# Redesigning a minibinder against a HicB-like antitoxin domain, replacement by replacement

The target is the HicB-like antitoxin of toxin-antitoxin system domain-containing protein, and the binder is a 67-residue minibinder. Both the structures and the binding outcomes described here are computed from modeled complexes of the two chains; none of them has been measured.

Target sequence: MYIMKRKYKVSVIVEHDKDGYFAFSPELQGCYTQGDTYEEVMANIKDAIKLHLEDRLESGEVIPEINSVCLASLEVEV

Starting binder sequence: QRLREALKALEKFKAALESGNEGVLAAKGAIVARKLPELAEEIVEKLKEIGFPKRIYERVYREFVNQ

Backbone model:
Amino acid sequence: MYIMKRKYKVSVIVEHDKDGYFAFSPELQGCYTQGDTYEEVMANIKDAIKLHLEDRLESGEVIPEINSVCLASLEVEV
Amino acid sequence: QRLREALKALEKFKAALESGNEGVLAAKGAIVARKLPELAEEIVEKLKEIGFPKRIYERVYREFVNQ
Repeated sequence: MYIMKRKYKVSVIVEHDKDGYFAFSPELQGCYTQGDTYEEVMANIKDAIKLHLEDRLESGEVIPEINSVCLASLEVEV
Repeated sequence: QRLREALKALEKFKAALESGNEGVLAAKGAIVARKLPELAEEIVEKLKEIGFPKRIYERVYREFVNQ
């Protein structure tokens, strides 16, 4: 019996503006959602990640593996 | 297999549209747009029609229609 169960580590970015919360996973093109609260958008992005991972696995696509993620702010003069 | 997978993704998106409220509706639409780029504009129009934020449907447009 073949069972495909595995844990995946993906990044989530959450943004908040006047229209509410927006979340996306940069490793998964098209994996984004919105919500009225942080808790709602986090629940939604978890579901969206699962949906996108399941779709990619069914298609035989490679899931990107991440080892580390860094956030940096740069000041650039133009 | 490609066609079968695309039809499955489309059916999931259509079902979500009919239920009228899923937090992942745009994510499902993006899966369809990834598999069937020719439908990407129609998906954007659907997301706009049902009142998704401009940030969402413009991102779908930028990522899947204007490639």

## Trial 1: Glu5→Lys + Phe64→Asn

The starting design is the first reference. Glu5, in the binder's first helix, hydrogen-bonds to the target's Ser59 and packs against it. Phe64, in the last helix, lies on the target's Gln29 and Gly30. One replacement reverses a charge; the other exchanges an aromatic ring for a small polar side chain.

The Glu5→Lys + Phe64→Asn variant is predicted to bind less strongly than the starting design, which stays the reference. The model does not settle on a trustworthy arrangement for the variant, so its new contacts cannot be read. Losing the aromatic surface of Phe64 may contribute, but the two replacements are not separated.

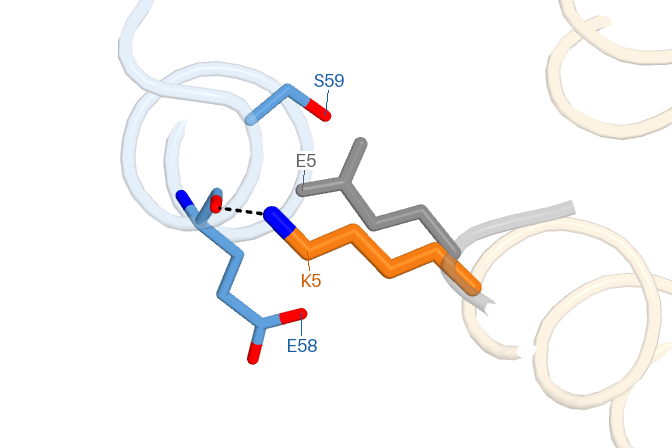
Close-up of Glu5→Lys, with the old side chain in gray, the new one in orange and the target's Glu58 and Ser59 in blue. In every panel, a dashed line is a polar contact in that particular model; the description keeps to bonds found in a majority of the models.

## Trial 2: Arg34→His + Phe52→Thr + Arg55→Trp

All three binder residues touch the target. Arg34, in helix 2, forms salt bridges with the target's Asp55 and Glu61, although it also sits near the like-charged Arg56. Phe52, in a loop, packs on Gln34. Arg55, in helix 4, pairs with Glu15 and Asp17 and lies against Phe22.

Arg34→His + Phe52→Thr + Arg55→Trp in the binder, when compared with the best design so far, is predicted to produce far looser binding. The starting design is kept. No reliable placement emerges for the new side chains. A likely factor is charge: tryptophan cannot replace arginine's salt bridges to the two acids, though the trial does not show which replacement matters most.

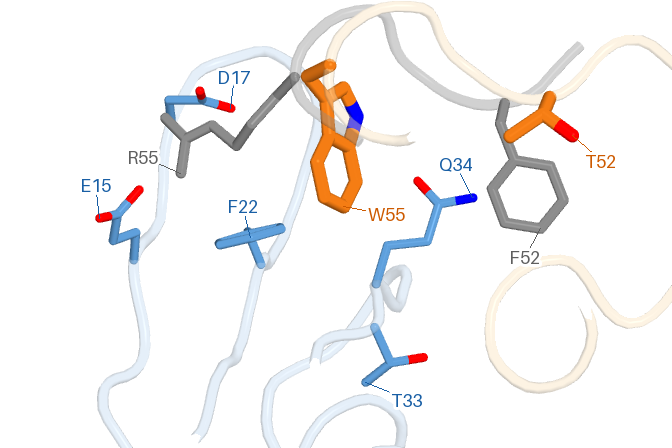
Close-up of Arg55→Trp and Phe52→Thr, with the target's Glu15, Asp17, Phe22, Thr33 and Gln34.

## Trial 3: Ile31→Leu + Arg34→Lys

These two helix 2 residues face a helical part of the target. Ile31 packs on Leu51, His52 and Asp55, while Arg34 makes the salt bridges to Asp55 and Glu61 just described. Both replacements are conservative: one greasy side chain for another, and one positive charge for another.

Modeling suggests that, upon Ile31→Leu + Arg34→Lys, the binder gains affinity for the target. Both replacements are carried forward. Leu31 and Lys34 keep the contacts of their predecessors. Elsewhere, the binder's Lys12 now reaches Leu51, and Val24 shifts from Asp47 and Leu51 toward Asn44. The contacts show that the new side chains are compatible with the site, but do not clearly explain the gain.

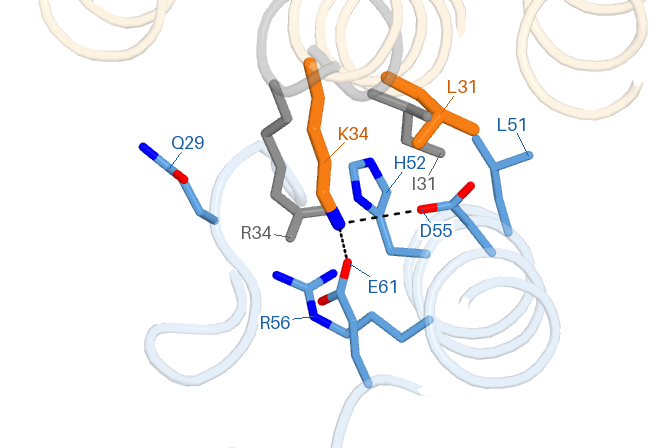
Close-up of Arg34→Lys and Ile31→Leu, with the target's Gln29, Leu51, His52, Asp55, Arg56 and Glu61.

## Trial 4: Ala30→Glu + Phe64→Gln

In the best design so far, the binder's Ala30 packs on the target's Gly30 and Tyr32. Phe64 still covers Gln29 and Gly30. The first replacement introduces a longer, charged side chain; the second exchanges the aromatic ring for a polar amide.

The Ala30→Glu + Phe64→Gln change hurts binding badly, according to the prediction, and neither replacement is kept. The modeled complex is too uncertain to assign new contacts. The bulk and charge of glutamate probably suit the space beside Gly30 poorly, but the loss of Phe64 could also be responsible.

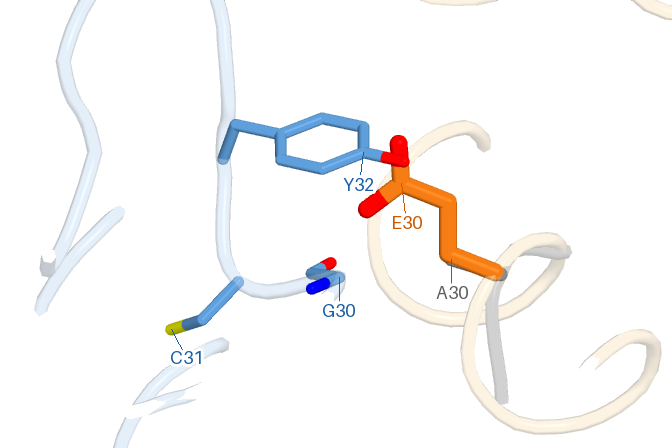
Close-up of Ala30→Glu, with the variant laid onto the earlier design's pose and the target's Gly30, Cys31 and Tyr32 shown.

## Trial 5: Arg55→Glu + Phe64→Ile

Arg55 holds its salt bridges to the target's Glu15 and Asp17 and its packing on Phe22. Glutamate reverses its charge. At position 64, isoleucine keeps a greasy side chain but gives up the ring that lies on Gln29 and Gly30.

The Arg55→Glu + Phe64→Ile variant is predicted to bind far less strongly, and the best design so far is unchanged. Again the model gives no dependable view of the altered interface. The simplest inference is repulsion, since Glu55 would bring a negative charge to a patch that already holds two.

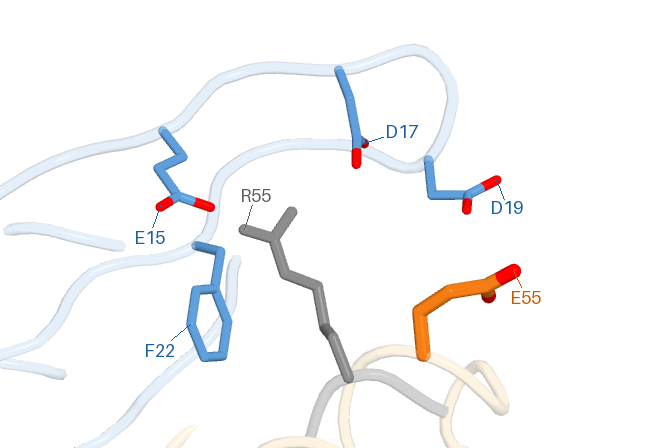
Close-up of Arg55→Glu, with the target's Glu15, Asp17, Asp19 and Phe22.

## Trial 6: Gln1→Lys + Gly23→Ser

Both positions lie at the margin of the interface. Gln1 only grazes the target's Glu58, and Gly23, in the loop before helix 2, lightly meets Thr33, Gln34 and Asn44.

Gln1→Lys + Gly23→Ser in the binder, when compared with the best design so far, is predicted to produce equivalent binding. The replacements are not carried forward. Lys1 holds no lasting contact, and Ser23 makes the same light ones as glycine. The small role of both positions probably explains the flat result, even though the packing of Lys12 on Leu51 and of Val24 on Asn44 lapses in this model.

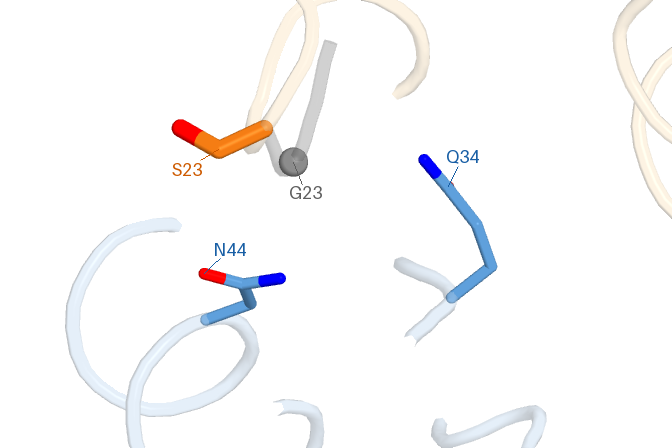
Close-up of Gly23→Ser, with the target's Gln34 and Asn44.

## Trial 7: Ala27→Asn + Ala30→Val

Two small residues on helix 2 are enlarged. Ala27 packs on the target's Ala48, and its backbone hydrogen-bonds to His52. Ala30 rests against Gly30 and Tyr32.

Modeling suggests that, upon Ala27→Asn + Ala30→Val, the binder loses a great deal of affinity for the target. The best design so far remains in place. The variant's binding arrangement is unresolved. Since both side chains are larger than alanine, crowding where the helix runs close to the target is a reasonable inference, with no way to divide the blame.

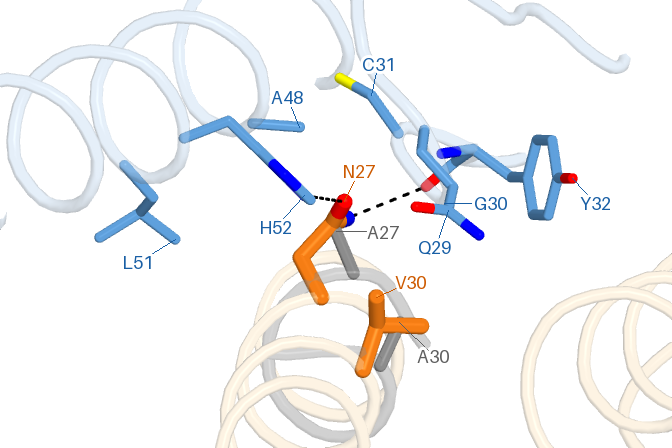
Close-up of Ala27→Asn and Ala30→Val, with the target's Gln29, Gly30, Cys31, Tyr32, Ala48, Leu51 and His52.

## Trial 8: Glu5→Tyr + Glu63→Asp

Glu5 hydrogen-bonds to the target's Ser59 and packs on it, but also sits near the like-charged Asp55. Glu63, in helix 4, contributes a backbone hydrogen bond to Gln29. Tyrosine removes the charge at position 5, while aspartate merely shortens the acid at position 63.

The Glu5→Tyr + Glu63→Asp change is predicted to be neutral for binding, so it is set aside. The Tyr5 side chain hydrogen-bonds to the backbone of Glu58 and packs on Glu58 and Ser59. Asp63 keeps the backbone hydrogen bond and adds packing on Gln29. Contacts are largely exchanged rather than lost, which fits the even outcome.

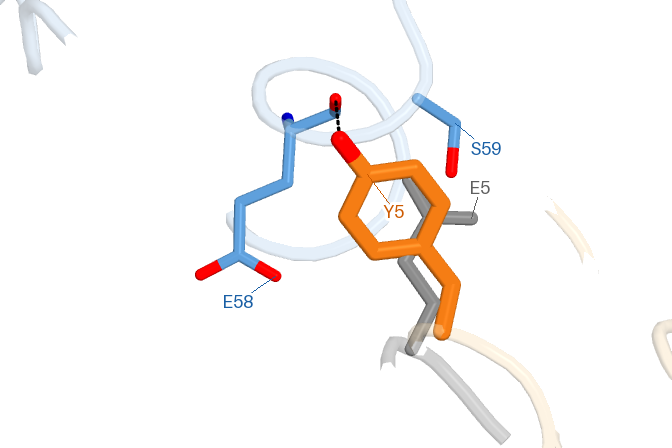
Close-up of Glu5→Tyr, with the target's Glu58 and Ser59.

## Trial 9: Leu3→Ile + Ile56→Leu

Leu3 has no steady contact with the target. Ile56, in helix 4, packs on Phe22, Tyr32 and Gln34. Both replacements rearrange a greasy side chain without changing its character.

The Leu3→Ile + Ile56→Leu variant is predicted to bind less strongly, and the best design so far stands. Yet Leu56 touches the same three target residues, Ile3 still touches none, and the binder's Pro53 even gains packing on Phe22. The contacts do not explain this loss.

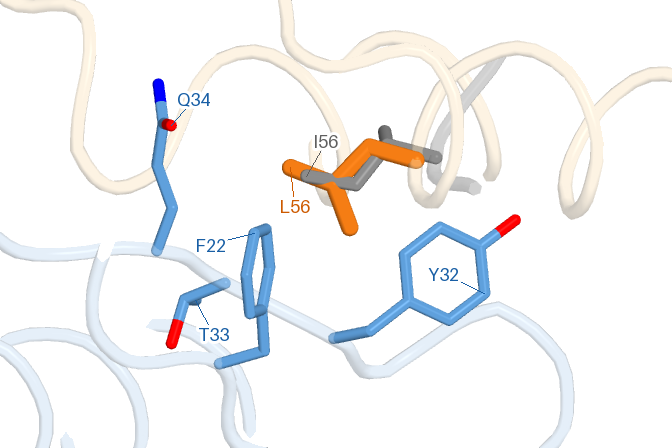
Close-up of Ile56→Leu, with the target's Phe22, Tyr32, Thr33 and Gln34.

## Trial 10: Val24→Ile + Val60→Met

Val24, in the loop leading into helix 2, packs on the target's Asn44 and Ala48. Val60, in helix 4, packs on Tyr32. Each replacement offers a larger hydrophobic side chain.

Val24→Ile + Val60→Met in the binder, when compared with the best design so far, is predicted to produce tighter binding. Both replacements are carried forward. Ile24 now covers Thr33, Asn44, Asp47 and Ala48, while Met60 stays on Tyr32. The broader reach of Ile24 is a plausible source of the gain, although Met60 arrives with it and may share the credit.

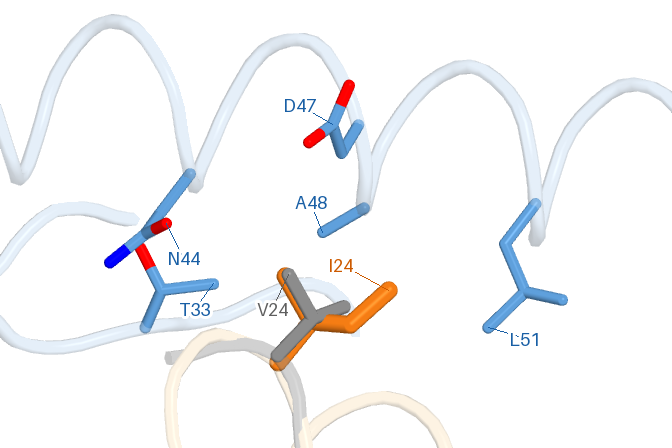
Close-up of Val24→Ile, with the target's Thr33, Asn44, Asp47, Ala48 and Leu51.

## Trial 11: Lys35→Arg + Arg59→Lys

The two basic residues swap types. Lys35, in helix 2, forms a salt bridge with the target's Asp55 and a hydrogen bond to Ser59. Arg59, in helix 4, lies against Phe24 and Tyr32.

Modeling suggests that, upon Lys35→Arg + Arg59→Lys, the binder retains its affinity for the target. The swap is not carried forward. Arg35 keeps both earlier interactions and adds a salt bridge to Glu61; Lys59 packs on Phe22, Phe24 and Tyr32. Keeping the positive charge at both positions probably accounts for the tolerance.

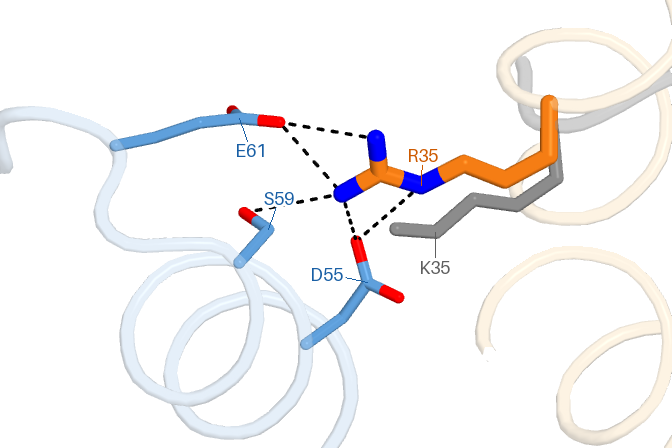
Close-up of Lys35→Arg, with the target's Asp55, Ser59 and Glu61.

## Trial 12: Glu5→Arg + Gly23→Ser + Ala30→Gly

Glu5 again starts from its hydrogen bond and packing at the target's Ser59. Gly23 has only light contacts with Thr33, Gln34 and Asn44. Ala30 packs on Gly30 and Tyr32, and glycine would remove its side chain altogether.

The Glu5→Arg + Gly23→Ser + Ala30→Gly change helps binding, by prediction, and all three replacements join the best design so far. Arg5 keeps its hold on Ser59 and adds packing on Glu58. Ser23 behaves like glycine, and the binder's Gly30 touches the target only lightly. Nearby, the backbone of Ala27 gains a hydrogen bond with the backbone of Tyr32. A positive charge beside Glu58 is a likely benefit, but the three contributions are not isolated.

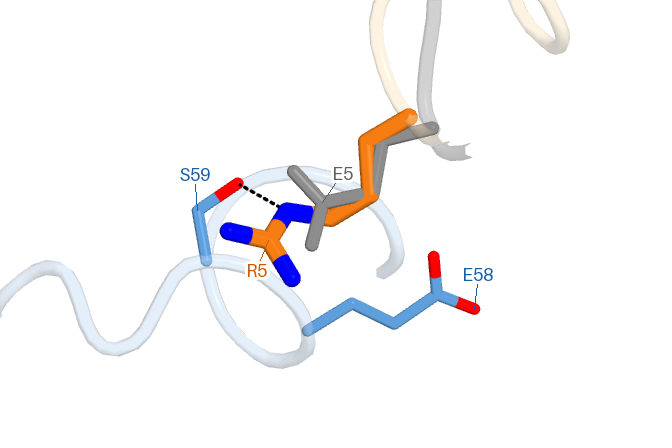
Close-up of Glu5→Arg, with the target's Glu58 and Ser59.

## Trial 13: Arg5→Gln + Leu31→Tyr + Phe52→Met

Arg5 packs on the target's Glu58 and Ser59 and hydrogen-bonds to the latter. Leu31 packs on Leu51, His52 and Asp55. Phe52 packs on Gln34.

The Arg5→Gln + Leu31→Tyr + Phe52→Met variant is predicted to bind far less strongly, so the three original residues stay. Gln5 retains only packing on Ser59, Tyr31 no longer packs on Leu51, and Met52 merely brushes Gln34. Each new side chain holds less of the target than the one it replaces, which fits the direction of the result without showing which loss dominates.

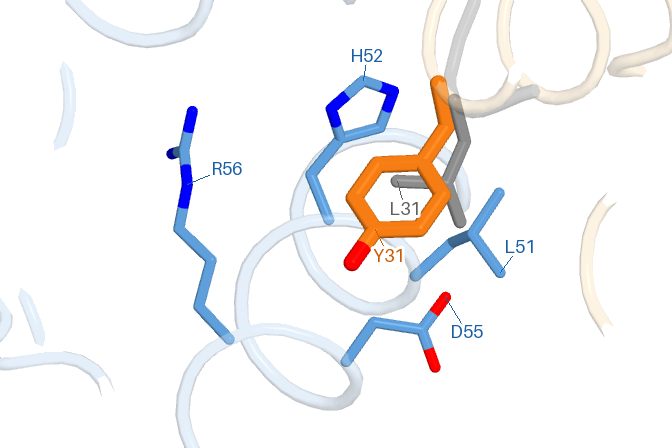
Close-up of Leu31→Tyr, with the target's Leu51, His52, Asp55 and Arg56.

## Trial 14: Ala27→Pro + Ile56→Lys

Ala27 packs on the target's Ala48, and its backbone hydrogen-bonds to His52 and to the backbone of Tyr32. Ile56 packs on Phe22 and Tyr32. Proline enters helix 2, and lysine puts a charge where a greasy side chain was.

Ala27→Pro + Ile56→Lys in the binder, when compared with the best design so far, is predicted to produce far looser binding. Neither replacement is kept. The new interface cannot be modeled with any assurance. Exchanging greasy Ile56 for a charged side chain is one probable cause; the proline may be another.

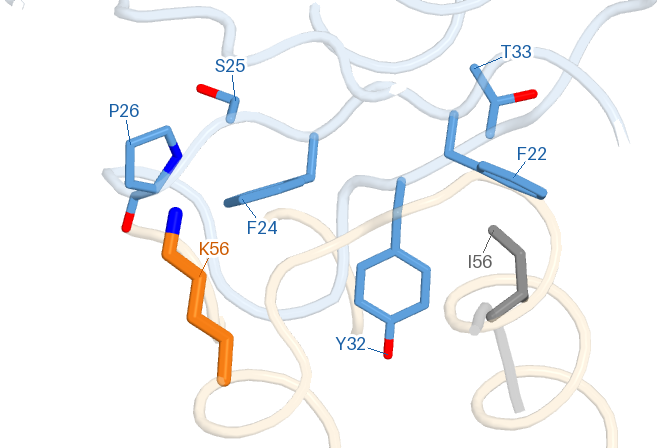
Close-up of Ile56→Lys, with the variant laid onto the earlier design's pose and the target's Phe22, Phe24, Ser25, Pro26, Tyr32 and Thr33 shown.

## Trial 15: Leu31→Met + Glu63→Thr

Leu31 packs on the target's Leu51, His52 and Asp55. Glu63 makes a backbone hydrogen bond to Gln29, and its side chain hydrogen-bonds to the backbone of Gly30.

Modeling suggests that, upon Leu31→Met + Glu63→Thr, the binder loses affinity for the target. The best design so far is retained. Met31 reproduces leucine's contacts, but Thr63 only packs on Gln29, without either hydrogen bond. That loss is a plausible reason, though Arg5 also leaves Glu58 and Lys28 leaves Leu51 in this model.

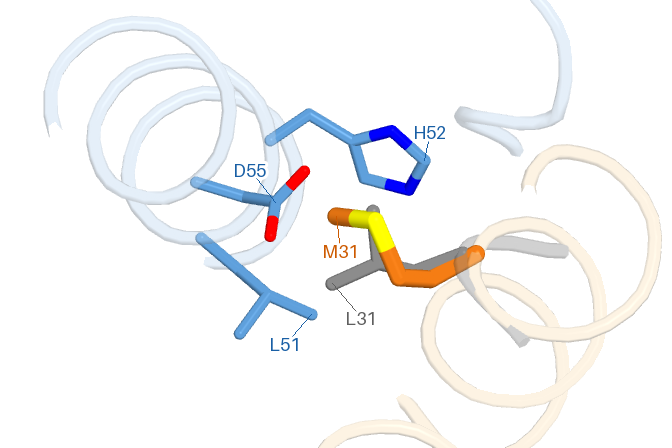
Close-up of Leu31→Met, with the target's Leu51, His52 and Asp55.

## Trial 16: Ala26→Pro + Lys35→Glu

Ala26, in helix 2, only skims the target's Gly30 and Tyr32. Lys35 is more engaged, with packing and a salt bridge at Asp55 and a hydrogen bond to Ser59. Glutamate reverses its charge.

The Ala26→Pro + Lys35→Glu change hurts binding, according to the prediction, and is not carried forward. Pro26 gains packing on Tyr32, but Glu35 now sits near Asp55 with the same charge. Repulsion there probably contributes. The binder's Lys34 regains a salt bridge to Asp55, apparently without making up the difference.

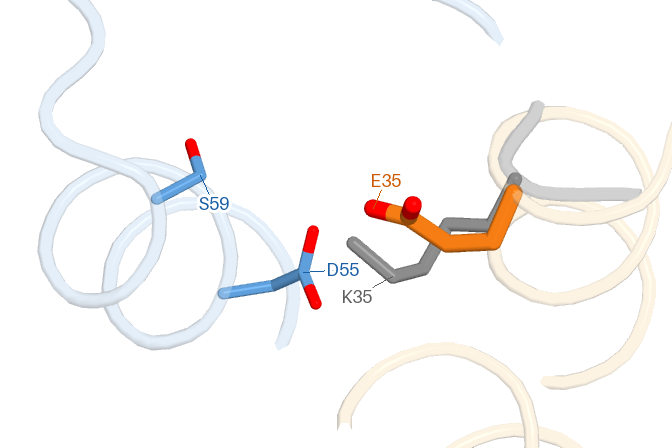
Close-up of Lys35→Glu, with the target's Asp55 and Ser59.

## Trial 17: Ala26→Leu + Phe52→Thr

Ala26 has the same light contacts with the target's Gly30 and Tyr32, and Phe52 packs on Gln34. One replacement adds hydrophobic bulk while the other removes an aromatic ring.

The Ala26→Leu + Phe52→Thr variant is predicted to bind as strongly as the best design so far, which is left unchanged. Leu26 packs on Tyr32, Thr33 and Gln34, whereas Thr52 has no steady contact. The new hydrophobic packing may offset the lost ring, but the pair does not reveal either effect alone.

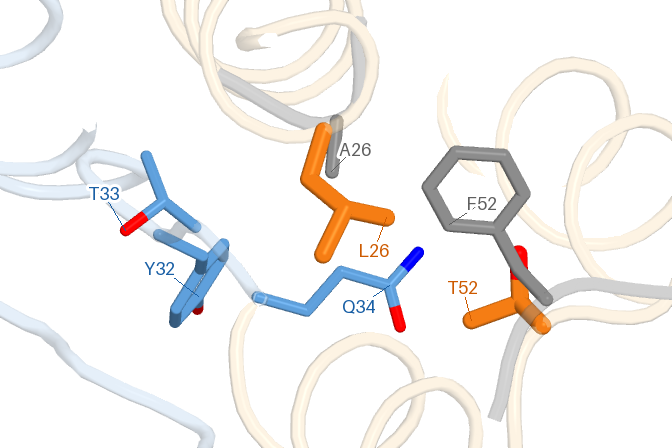
Close-up of Ala26→Leu and Phe52→Thr, with the target's Tyr32, Thr33 and Gln34.

## The resulting design

The best design overall is the one reached in trial 12. It differs from the start by Glu5→Arg, Gly23→Ser, Val24→Ile, Ala30→Gly, Ile31→Leu, Arg34→Lys and Val60→Met, and its predicted binding is far stronger than that of the starting design.

Final binder sequence: QRLRRALKALEKFKAALESGNESILAAKGGLVAKKLPELAEEIVEKLKEIGFPKRIYERMYREFVNQ

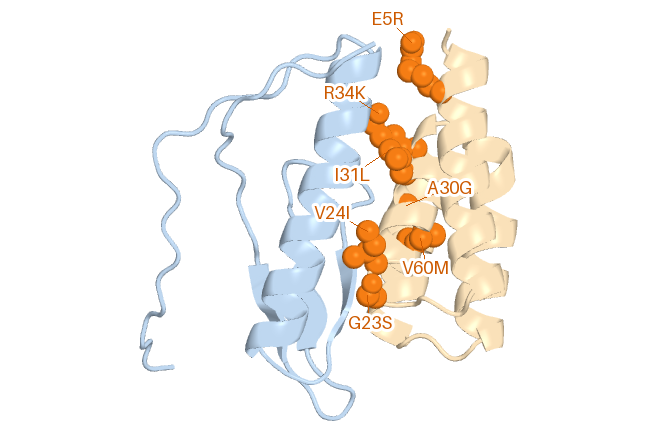
The whole final complex, with the target in pale blue, the binder in pale orange and the side chains that differ from the start as orange spheres.

## What this target wants from a binder

The predictions favor positive charge opposite the target's acidic residues. Binder position 55 faces Glu15 and Asp17, and arginine serves there; both trials that removed its charge fare far worse, though each carried other replacements. Position 35 accepts lysine or arginine near Asp55, while glutamate appears in a losing pair. At position 34, lysine works beside Glu61. Position 5 is more flexible: arginine belongs to the best design and tyrosine is tolerated, while lysine and glutamine appear only in losing combinations.

Hydrophobic side chains suit the surfaces between these charges. Leucine at 31 fits against Leu51 and His52, and isoleucine at 24 covers Asn44, Asp47 and Ala48. Isoleucine at 56 and methionine at 60 meet Tyr32, with Ile56 also on Phe22. Matching contacts are no guarantee, as the trial with Ile56→Leu shows. Phenylalanine at 64 looks worth keeping over Gln29 and Gly30: asparagine, glutamine and isoleucine all sit in losing trials, although never alone.

Where helix 2 runs close to the target, small residues are favored: alanine at 27 and glycine or alanine at 30. Larger residues at these positions, including proline at 27, occur only in trials predicted to be far worse. Position 26 has more room, since leucine is tolerated there alongside Phe52→Thr. At position 63, an acid that keeps the backbone hydrogen bond to Gln29 seems safer than threonine.

The main things to avoid are negative charge at positions 55 and 35, bulk at positions 27 and 30, and loss of the ring at 64. Because every trial combined replacements, these are working preferences, and single replacements would be the way to test them.